Researcher: The target is a bacterial Imm33-like domain-containing protein: MNIKESQLKICAKYQSEFEQLKPNEMVAIALDTLGQMPIVGQRIVLEKDEKVSWFIYCGEYSDANDFYKPIHWYHLIEILPEVLPYLGLEQGFRFIIDNEGYEDVWKDEN

The starting antibody Fv, numbered sequentially along its heavy (H:) and light (L:) chains, is: VH: QVQLVQSGAEVKKPGASVKVSCKAFGYNVLLYGIHWVRQAPGQGLEWVGWISMSYGITNYAQKFQGRVTMTRDTSISTAYMELSRLRSDDTAVYYCARFDYVKGALDIWGQGTMVTVSS VL: DIQMTQSPSSVSASVGDRVTIACRASESISDFLNWYQQRPGKAPQLLIYAASTLQSGVPSRFSGSGSGTDFTLTINSLQPEDFATYYCQQDDSGPITFGGGTKLEIK

Predicted complex (target, then binder):
Amino acid sequence: MNIKESQLKICAKYQSEFEQLKPNEMVAIALDTLGQMPIVGQRIVLEKDEKVSWFIYCGEYSDANDFYKPIHWYHLIEILPEVLPYLGLEQGFRFIIDNEGYEDVWKDEN
Amino acid sequence: QVQLVQSGAEVKKPGASVKVSCKAFGYNVLLYGIHWVRQAPGQGLEWVGWISMSYGITNYAQKFQGRVTMTRDTSISTAYMELSRLRSDDTAVYYCARFDYVKGALDIWGQGTMVTVSS
Amino acid sequence: DIQMTQSPSSVSASVGDRVTIACRASESISDFLNWYQQRPGKAPQLLIYAASTLQSGVPSRFSGSGSGTDFTLTINSLQPEDFATYYCQQDDSGPITFGGGTKLEIK
């Protein structure tokens, strides 16, 4: 199953519009948290002049200024492929997944 | 010191296989990728493929599909590239290079491994 | 696949000259464009990433510019160690691809 097909399936499952990432779009990822569980993602609702919507970390969140690093989203296939199916979810969605089959996907109400 | 150290030069006959190693020092290999790039004598750079060190996922240039296998052993911070059914036009220097996902670039290169294919 | 075209394929210049090298992508790659220097008999080294950001330790006489499809590497006041081959490389989509190289020779 290719990346787009898996994204469309997740969008259908959780009743999300499909919001495809552009080929050159960046994501914010906490690279130093890789290998920890759970994996937590949030697609924020962009305000004007914002370009990065996805924010992803593993394990525990930190408010350190350098917690997130921008990377080209395509490279997630190399370092965190588990999140790729969720990246078509429209702005306002969140997910929590782990390596034991836990999956929680929802859209923020506010 | 961050560096990549490759195995030594190889001389092979047509039809043989070669396996080149690339050992990483001074950084967490799970946070970076490894690309393999070759250069025939007097020629430009030709991408062979990449391997993710954390997942072992590979992607090969179409030209090498079916003849190249990339593997890794994270316990010794080492990546490998094996090229089979060698031909004389596989004679080249083979480089491994570290891919920094934040830069989007190959920021550290191994010294290169000369592979000579001749009868 | 994105094709990268470098020009010129070679250039002769003198120490102290200003040299520009062009790289064109077959489709827009935003600023996902890198430059490498390869001295004779040596491995390539990263010079510039993200079109214009100098890699640590690279002298300020090197600069990069461009976005989209047209990119330029500029070397101000050439030094003897700058006589090398320069490659551009894209990291936007699909397999990464290199330009054919530009050989900078002493006049």
């Amino acid at each position: 199953m290719n990346i787009k097909e898996s994204q469309l399936k997740i969008c259908a499952k959780y009743q999300s519009e499909f919001e495809q990432l552009k080929p050159n779009e960046m994501v914010a990822i906490a690279l130093d948290t890789l290998g920890q569980m759970p994996i937590v993602g949030q697609r924020i609702v962009l305000e004007k002049d914002e370009k990065v919507s996805w924010f992803i970390y593993c394990g525990e969140y930190s408010d350190a200024n350098d917690f997130y690093k921008p990377i080209h989203w395509y490279h997630l296939i190399e370092i965190l492929p588990e999140v790729l199916p969720y990246l078509g979810l429209e702005q306002g969605f969140r997910f929590i997944i782990d390596n034991e089959g836990y999956e929680d996907v929802w859209k923020d109400e506010n | 010191q961050v560096q990549l150290v490759q195995s030594g030069a190889e001389v092979k006959k047509p039809g043989a296989s070669v396996k080149v190693s690339c050992k990483a020092f001074g950084y967490n290999v799970l946070l970076y990728g490894i690309h393999w790039v070759r250069q025939a004598p007097g020629q430009g750079l030709e991408w062979v493929g990449w391997i993710s060190m954390s997942y072992g996922i590979t992607n090969y240039a179409q030209k090498f599909q079916g003849r190249v296998t990339m593997t890794r052993d994270t316990s010794i911070s080492t990546a490998y590239m094996e090229l089979s059914r060698l031909r004389s036009d596989d004679t080249a220097v083979y480089y491994c290079a570290r891919f920094d996902y934040v830069k989007g670039a190959l920021d550290i290169w191994g010294q290169g491994t000369m592979v000579t294919v001749s009868s | 696949d994105i094709q990268m075209t470098q020009s010129p394929s070679s250039v002769s210049a003198s120490v102290g000259d200003r040299v520009t090298i062009a790289c064109r992508a077959s489709e827009s790659i935003s600023d996902f464009l890198n430059w490498y220097q390869q001295r004779p008999g040596k491995a390539p080294q990263l010079l510039i990433y993200a079109a214009s950001t100098l890699q640590s330790g690279v002298p300020s006489r090197f600069s990069g510019s461009g976005s989209g499809t047209d990119f330029t590497l500029t070397i101000n006041s050439l030094q003897p160690e700058d006589f090398a081959t320069y490659y551009c490389q894209q990291d936007d989509s699909g397999p990464i691809t290199f330009g054919g190289g530009t050989k900078l020779e002493i006049k």

Modeller: Every structure and every change in binding described here is a computed prediction, not a measurement.

Researcher: With the starting design as the reference, what does H:Y101Q do?

Modeller: It is predicted to be severely damaging. H:Tyr101, in CDR-H3, lies against target His75, Glu78 and Ile79 and hydrogen-bonds to Glu78. With glutamine, no reliable binding pose emerges. Glutamine can still form hydrogen bonds, so the missing ring is the likely problem.

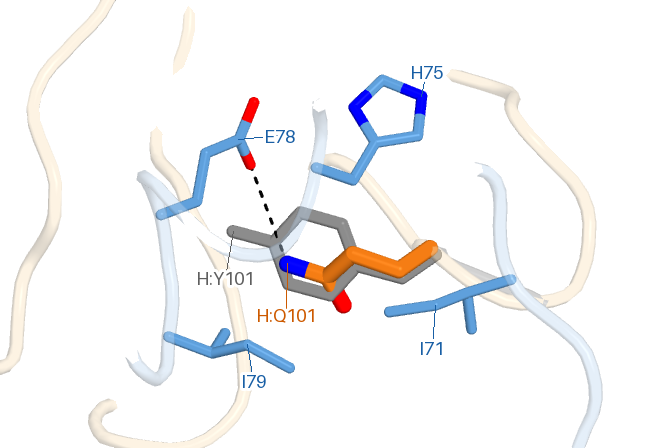
H:Y101Q, with the old side chain in gray, the new one in orange, and target Ile71, His75, Glu78 and Ile79 in blue. In every panel, a dashed line is a polar contact in that particular model; the text follows the consensus of the predictions, so the two can differ.

Researcher: And H:V102L, next door?

Modeller: That is also predicted to be severely damaging. H:Val102 rests against target Lys69, whereas the leucine variant cannot be placed with confidence. Both residues are hydrophobic, which suggests that valine's compact, beta-branched shape matters.

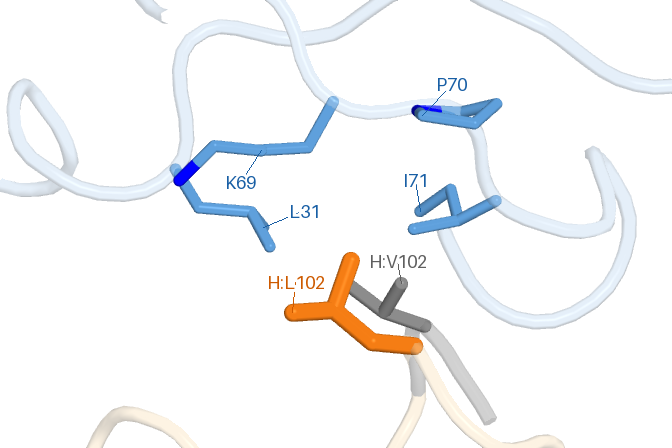
H:V102L beside target Leu31, Lys69, Pro70 and Ile71.

Researcher: What about a polar residue there, H:V102Q?

Modeller: Glutamine is predicted to be damaging, though less so than leucine. The valine contact with target Lys69 again gives way to an uncertain pose. A longer side chain may fit poorly, but the contacts do not explain the difference in severity.

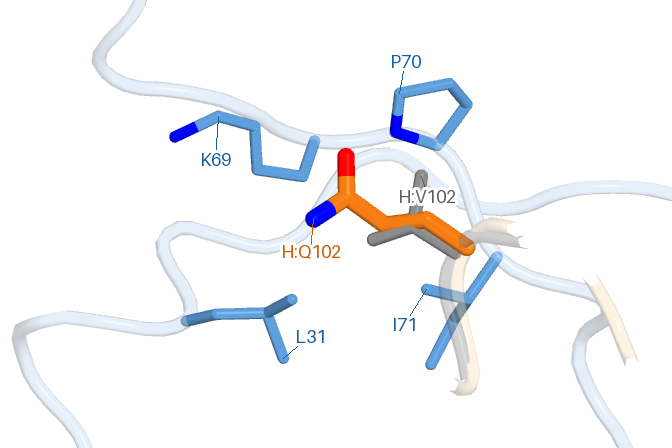
H:V102Q with target Leu31, Lys69, Pro70 and Ile71.

Researcher: How does L:D92V fare?

Modeller: It is predicted to be tolerated, with binding essentially unchanged. L:Asp92, in CDR-L3, only grazes target Pro23 and Asn24. Valine makes a backbone hydrogen bond to target His72, while H:Leu31 loses its contact with target Leu34. These changes may offset each other, and the reference stays as it is.

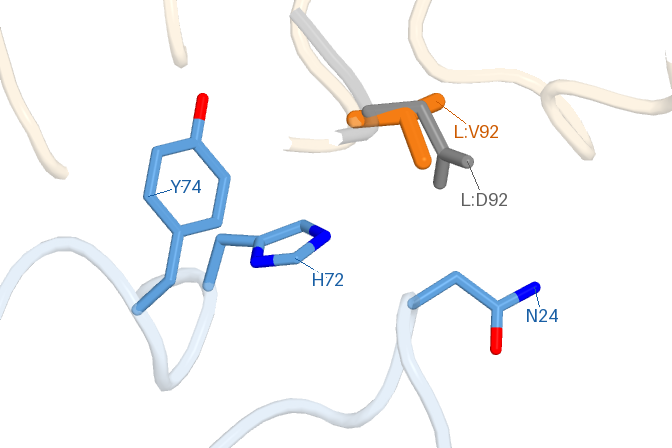
L:D92V near target Asn24, His72 and Tyr74.

Researcher: What happens with L:D91Y?

Modeller: The predicted effect is damaging. L:Asp91, also in CDR-L3, hydrogen-bonds to target His75, and the tyrosine variant has no dependable pose. A short carboxylate is a good partner for histidine, and a bulky ring probably cannot reproduce that geometry.

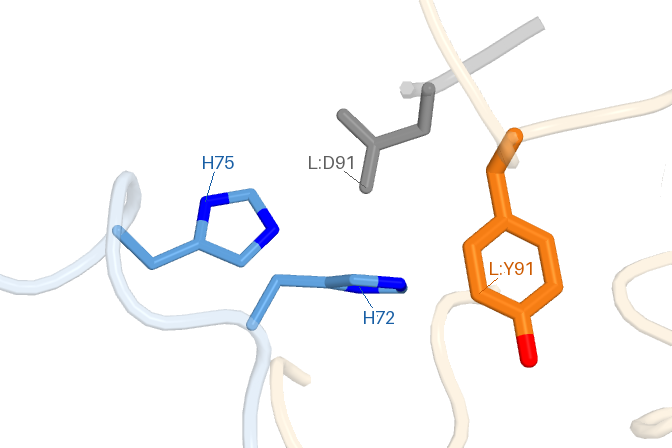
L:D91Y alongside target His72 and His75.

Researcher: Back in CDR-H3, what does H:Y101K give?

Modeller: Lysine is predicted to be highly damaging. Where tyrosine covers target His75, Glu78 and Ile79, lysine yields no convincing bound arrangement. A positive charge near a glutamate looks attractive, but it apparently cannot replace a broad aromatic surface.

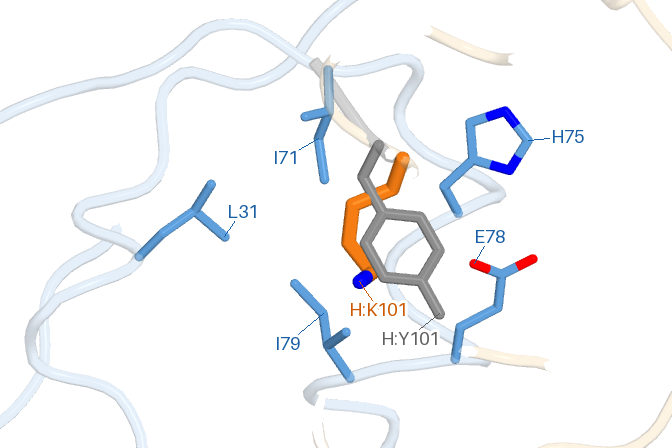
H:Y101K among target Leu31, Ile71, His75, Glu78 and Ile79.

Researcher: And L:S93G?

Modeller: This substitution is predicted to be advantageous, and the variant becomes the reference. L:Ser93, in CDR-L3, has no persistent target contact, and glycine merely brushes target Tyr74. The contacts explain little here, although glycine's backbone freedom may help the loop settle.

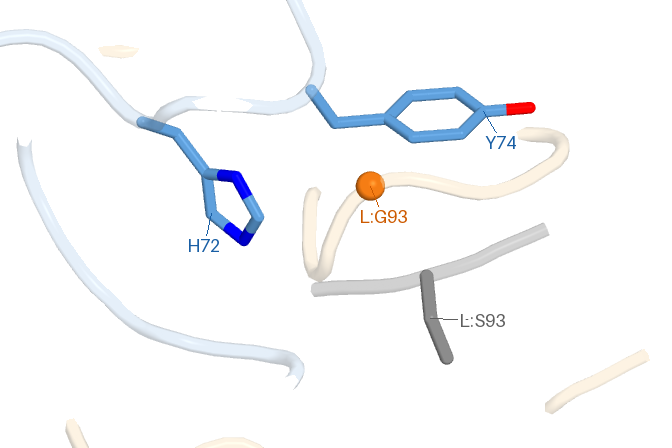
L:S93G near target His72 and Tyr74.

Researcher: What does L:F32V do in CDR-L1?

Modeller: It is predicted to be strongly advantageous and joins L:Gly93 in the reference. L:Phe32 contacts target Asn24, Met26 and His72, while valine keeps only His72. Contacts alone do not account for the gain. One possibility is that the ring crowds this part of the interface, and a smaller residue lets the antibody seat better.

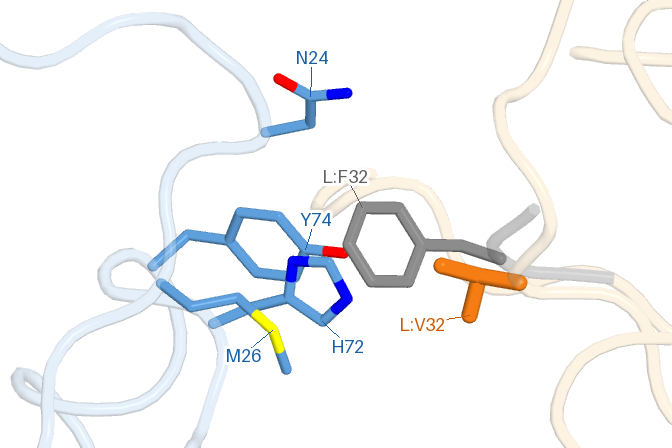
L:F32V with target Asn24, Met26, His72 and Tyr74.

Researcher: How about H:V102D?

Modeller: Aspartate is predicted to be severely damaging. Although it could in principle pair with target Lys69, which valine touches, no trustworthy pose results. With leucine and glutamine also disfavored, the position seems to need both compactness and a nonpolar surface.

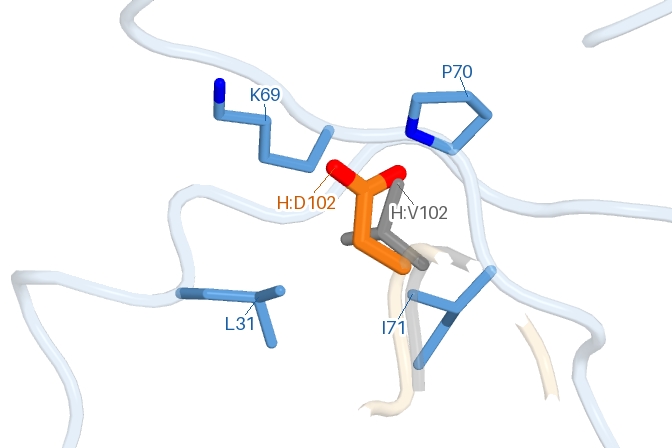
H:V102D beside target Leu31, Lys69, Pro70 and Ile71.

Researcher: What comes of H:Y101F together with L:S30D?

Modeller: The pair is predicted to be advantageous, and both enter the reference. H:Phe101 gives up the hydrogen bond to target Glu78 but still lies against His75, Glu78 and Ile79, and adds Ile71. H:Trp50 also gains contact with target Ile77. In CDR-L1, L:Asp30 only skims target Asn24, as serine does. The tyrosine hydroxyl appears dispensable, but neither substitution can be credited alone.

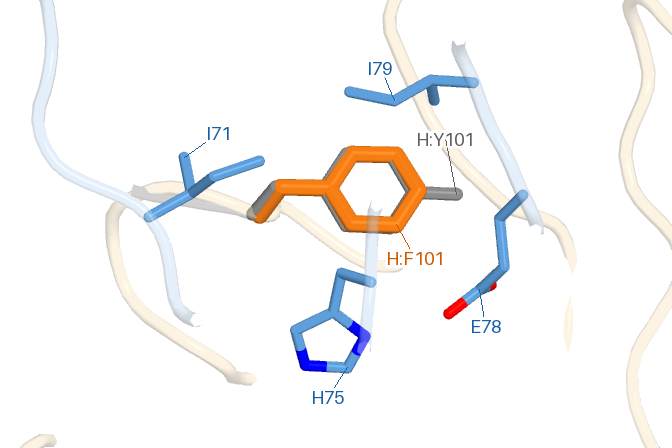
H:Y101F with target Ile71, His75, Glu78 and Ile79.

Researcher: And H:L30F combined with H:S52D?

Modeller: Together they are predicted to be highly damaging. H:Leu30, in CDR-H1, has only marginal contact with target Leu34, whereas H:Ser52, in CDR-H2, sits against target Glu78 and hydrogen-bonds to its backbone. The variant has no reliable pose. Repulsion between the new aspartate and that glutamate is plausible, though the phenylalanine may contribute too.

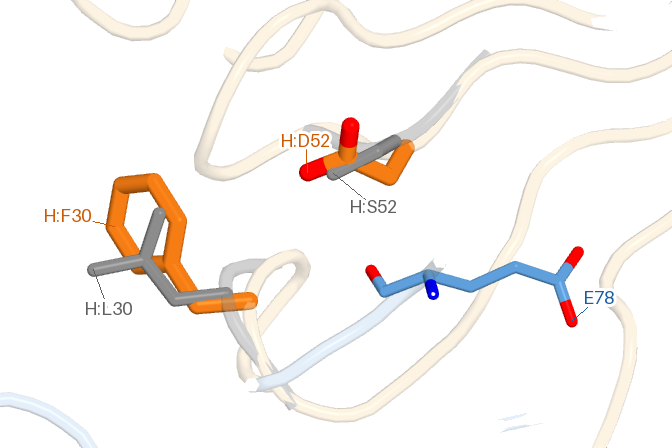
H:S52D and H:L30F, shown with target Glu78.

Researcher: What is the outcome for L:D92Y?

Modeller: Tyrosine is predicted to be advantageous and is carried into the reference. Aspartate hardly reaches target Asn24 and Tyr74, while L:Tyr92 packs against target Pro23 and Asn24 and hydrogen-bonds to the Asn24 backbone. L:Asp30 also gains a salt bridge to target Lys51. Since valine is neutral in the earlier background, the benefit probably reflects tyrosine's reach more than removal of the charge.

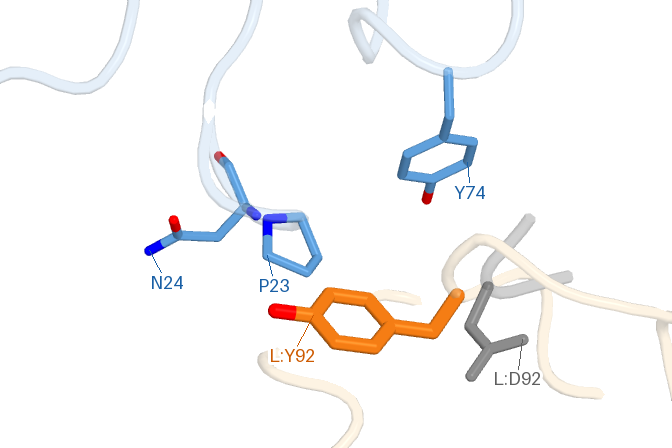
L:D92Y alongside target Pro23, Asn24 and Tyr74.

Researcher: How do H:Y55F and L:G93E fare together?

Modeller: This variant is predicted to be severely damaging. H:Tyr55, in CDR-H2, contacts target Ile79, Leu80, Pro81 and Glu82. Phenylalanine loses the Leu80 contact and a hydrogen bond to Glu82. L:Glu93, like glycine, just brushes target Tyr74. Elsewhere, L:Tyr92 loses its bond to the target Asn24 backbone, while L:Asp30 and L:Asp91 gain hydrogen bonds to target Asn24 and Tyr74, respectively. The missing hydroxyl, a rearranged CDR-L3, or both could be responsible.

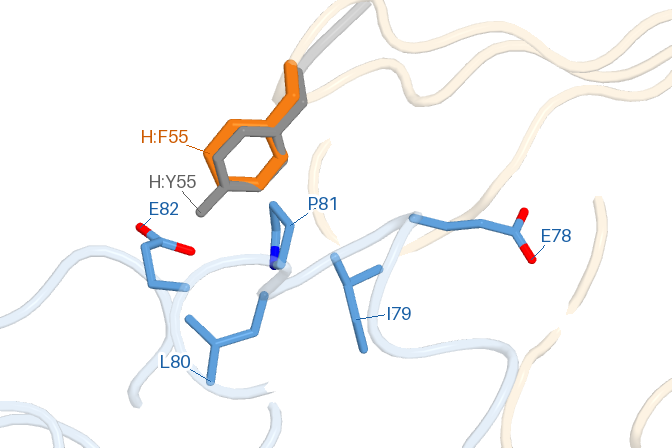
H:Y55F with target Glu78, Ile79, Leu80, Pro81 and Glu82.

Researcher: What about H:F101T?

Modeller: Threonine is predicted to be very damaging. Of the ring's contacts with target Ile71, His75, Glu78 and Ile79, only His75 remains. The side chain seems too small to span this patch, which agrees with the aromatic preference suggested by glutamine and lysine.

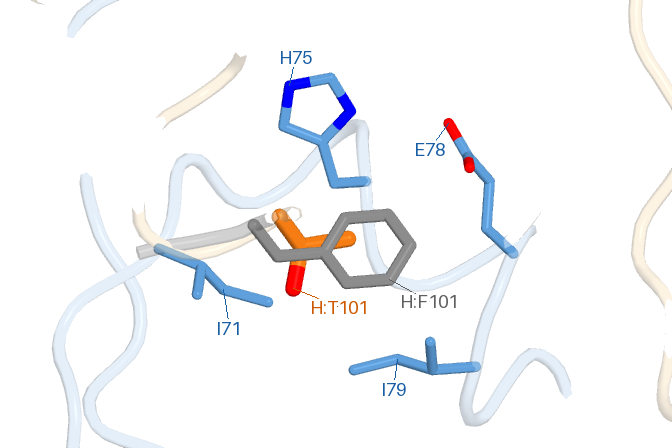
H:F101T among target Ile71, His75, Glu78 and Ile79.

Researcher: And H:I57W in CDR-H2?

Modeller: The prediction is strongly damaging. Isoleucine and tryptophan both touch target Ile77 and Pro81, so the contacts offer no explanation. The much larger indole may be hard to accommodate without strain.

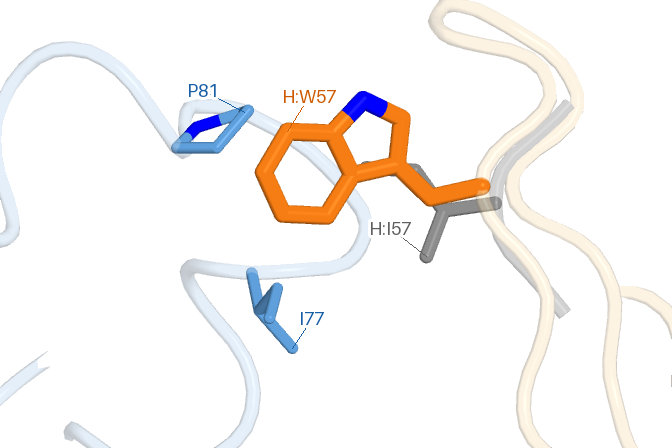
H:I57W beside target Ile77 and Pro81.

Researcher: What does L:D91S do?

Modeller: It is predicted to be severely damaging. Serine keeps aspartate's backbone hydrogen bond to target Tyr74 but loses the bond to target His75. A new backbone bond from L:Tyr92 to target Tyr74 apparently does not compensate. Taken with L:D91Y, this points to the aspartate and histidine pairing as an anchor.

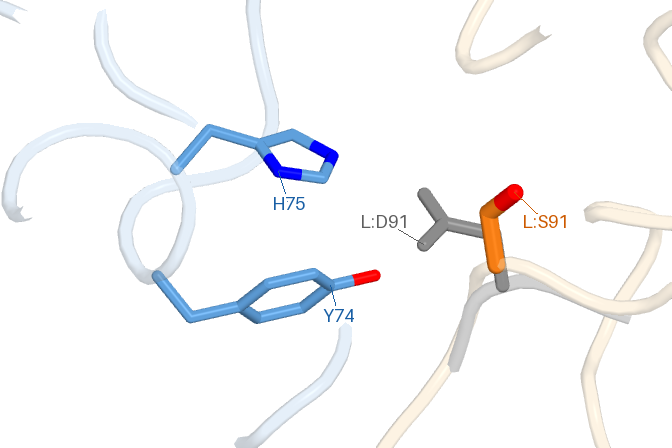
L:D91S near target Tyr74 and His75.

Researcher: What happens with H:G33S plus H:Y55Q?

Modeller: The combination is predicted to be advantageous and becomes the reference. H:Gly33, in CDR-H1, has no stable target contact, whereas serine hydrogen-bonds to target Glu78. H:Gln55 gives up tyrosine's contacts with target Leu80 and Glu82, stays against Ile79 and Pro81, and hydrogen-bonds to the Ile79 backbone. Either new bond may help, and the bond to target Glu82 seems unnecessary in this setting.

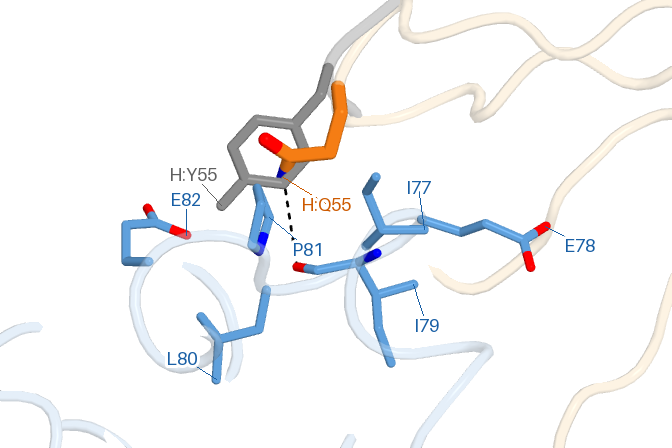
H:Y55Q with target Ile77, Glu78, Ile79, Leu80, Pro81 and Glu82.

Researcher: And H:F101Y with L:D30K?

Modeller: That pair is predicted to be highly damaging. Tyrosine keeps the ring contacts and restores the hydrogen bond to target Glu78. L:Lys30 rests against target Asn24, the salt bridge to target Lys51 is gone, and L:Tyr92 loses contact with target Pro23. Reversing the charge near a lysine is a plausible cause, but the two substitutions are not separated.

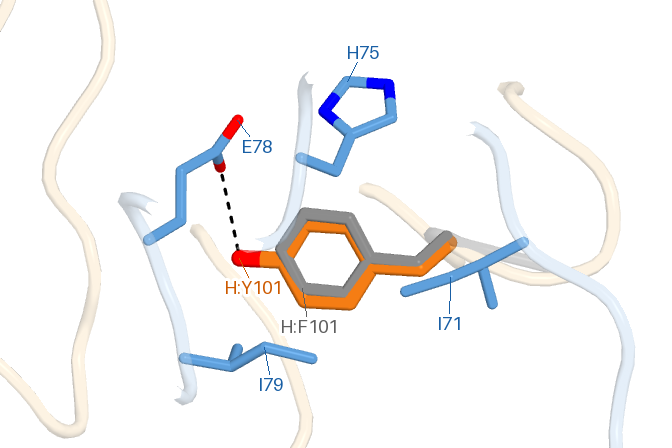
H:F101Y alongside target Ile71, His75, Glu78 and Ile79.

Researcher: Which design ranks best overall?

Modeller: The one carrying H:G33S, H:Y55Q, H:Y101F, L:S30D, L:F32V, L:D92Y and L:S93G. Its predicted binding is far better than that of the starting design, and its interface is modelled with confidence.

Its sequence is: VH: QVQLVQSGAEVKKPGASVKVSCKAFGYNVLLYSIHWVRQAPGQGLEWVGWISMSQGITNYAQKFQGRVTMTRDTSISTAYMELSRLRSDDTAVYYCARFDFVKGALDIWGQGTMVTVSS VL: DIQMTQSPSSVSASVGDRVTIACRASESIDDVLNWYQQRPGKAPQLLIYAASTLQSGVPSRFSGSGSGTDFTLTINSLQPEDFATYYCQQDYGGPITFGGGTKLEIK

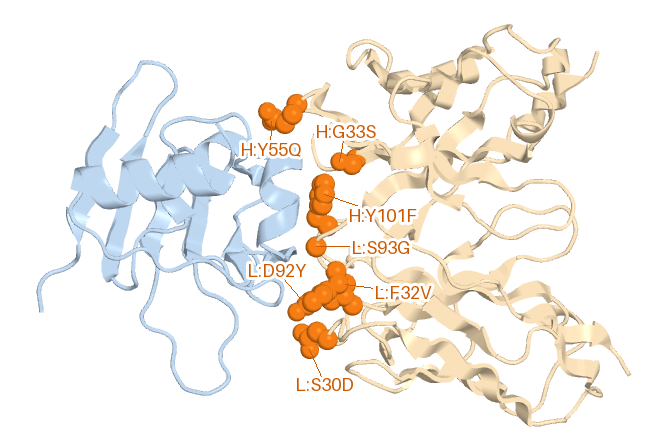
The whole final complex, with the target in pale blue, the binder in pale orange, and side chains that differ from the start as orange spheres.

Researcher: What does this target want from a binder?

Modeller: The predictions favor an interface centered on target His75, Glu78 and Ile79. An aromatic ring at H:101, phenylalanine in the best design, spans them, supported by H:Phe99 on target His75 and H:Trp50 on target Glu78. Polar partners surround this core: L:Asp91 for target His75, H:Ser33 and H:Ser52 for target Glu78, and H:Gln55 for the target Ile79 backbone.

Further out, they favor compact valines at H:102 and L:32, glycine at L:93, and tyrosine at L:92 against target Pro23 and Asn24. H:Leu31 covers target Leu34, and L:Asp30 pairs with target Lys51. Support for H:Ser33, H:Gln55, L:Asp30 and phenylalanine over tyrosine at H:101 comes only from paired substitutions.

The predictions argue against removing the ring at H:101, replacing L:Asp91, putting longer or charged residues at H:102, and placing bulky aromatics at H:57 or L:32. More tentatively, they disfavor acids at H:52 and L:93 and lysine at L:30. Overall, they favor side chains that fit their site over those that simply touch more of the target.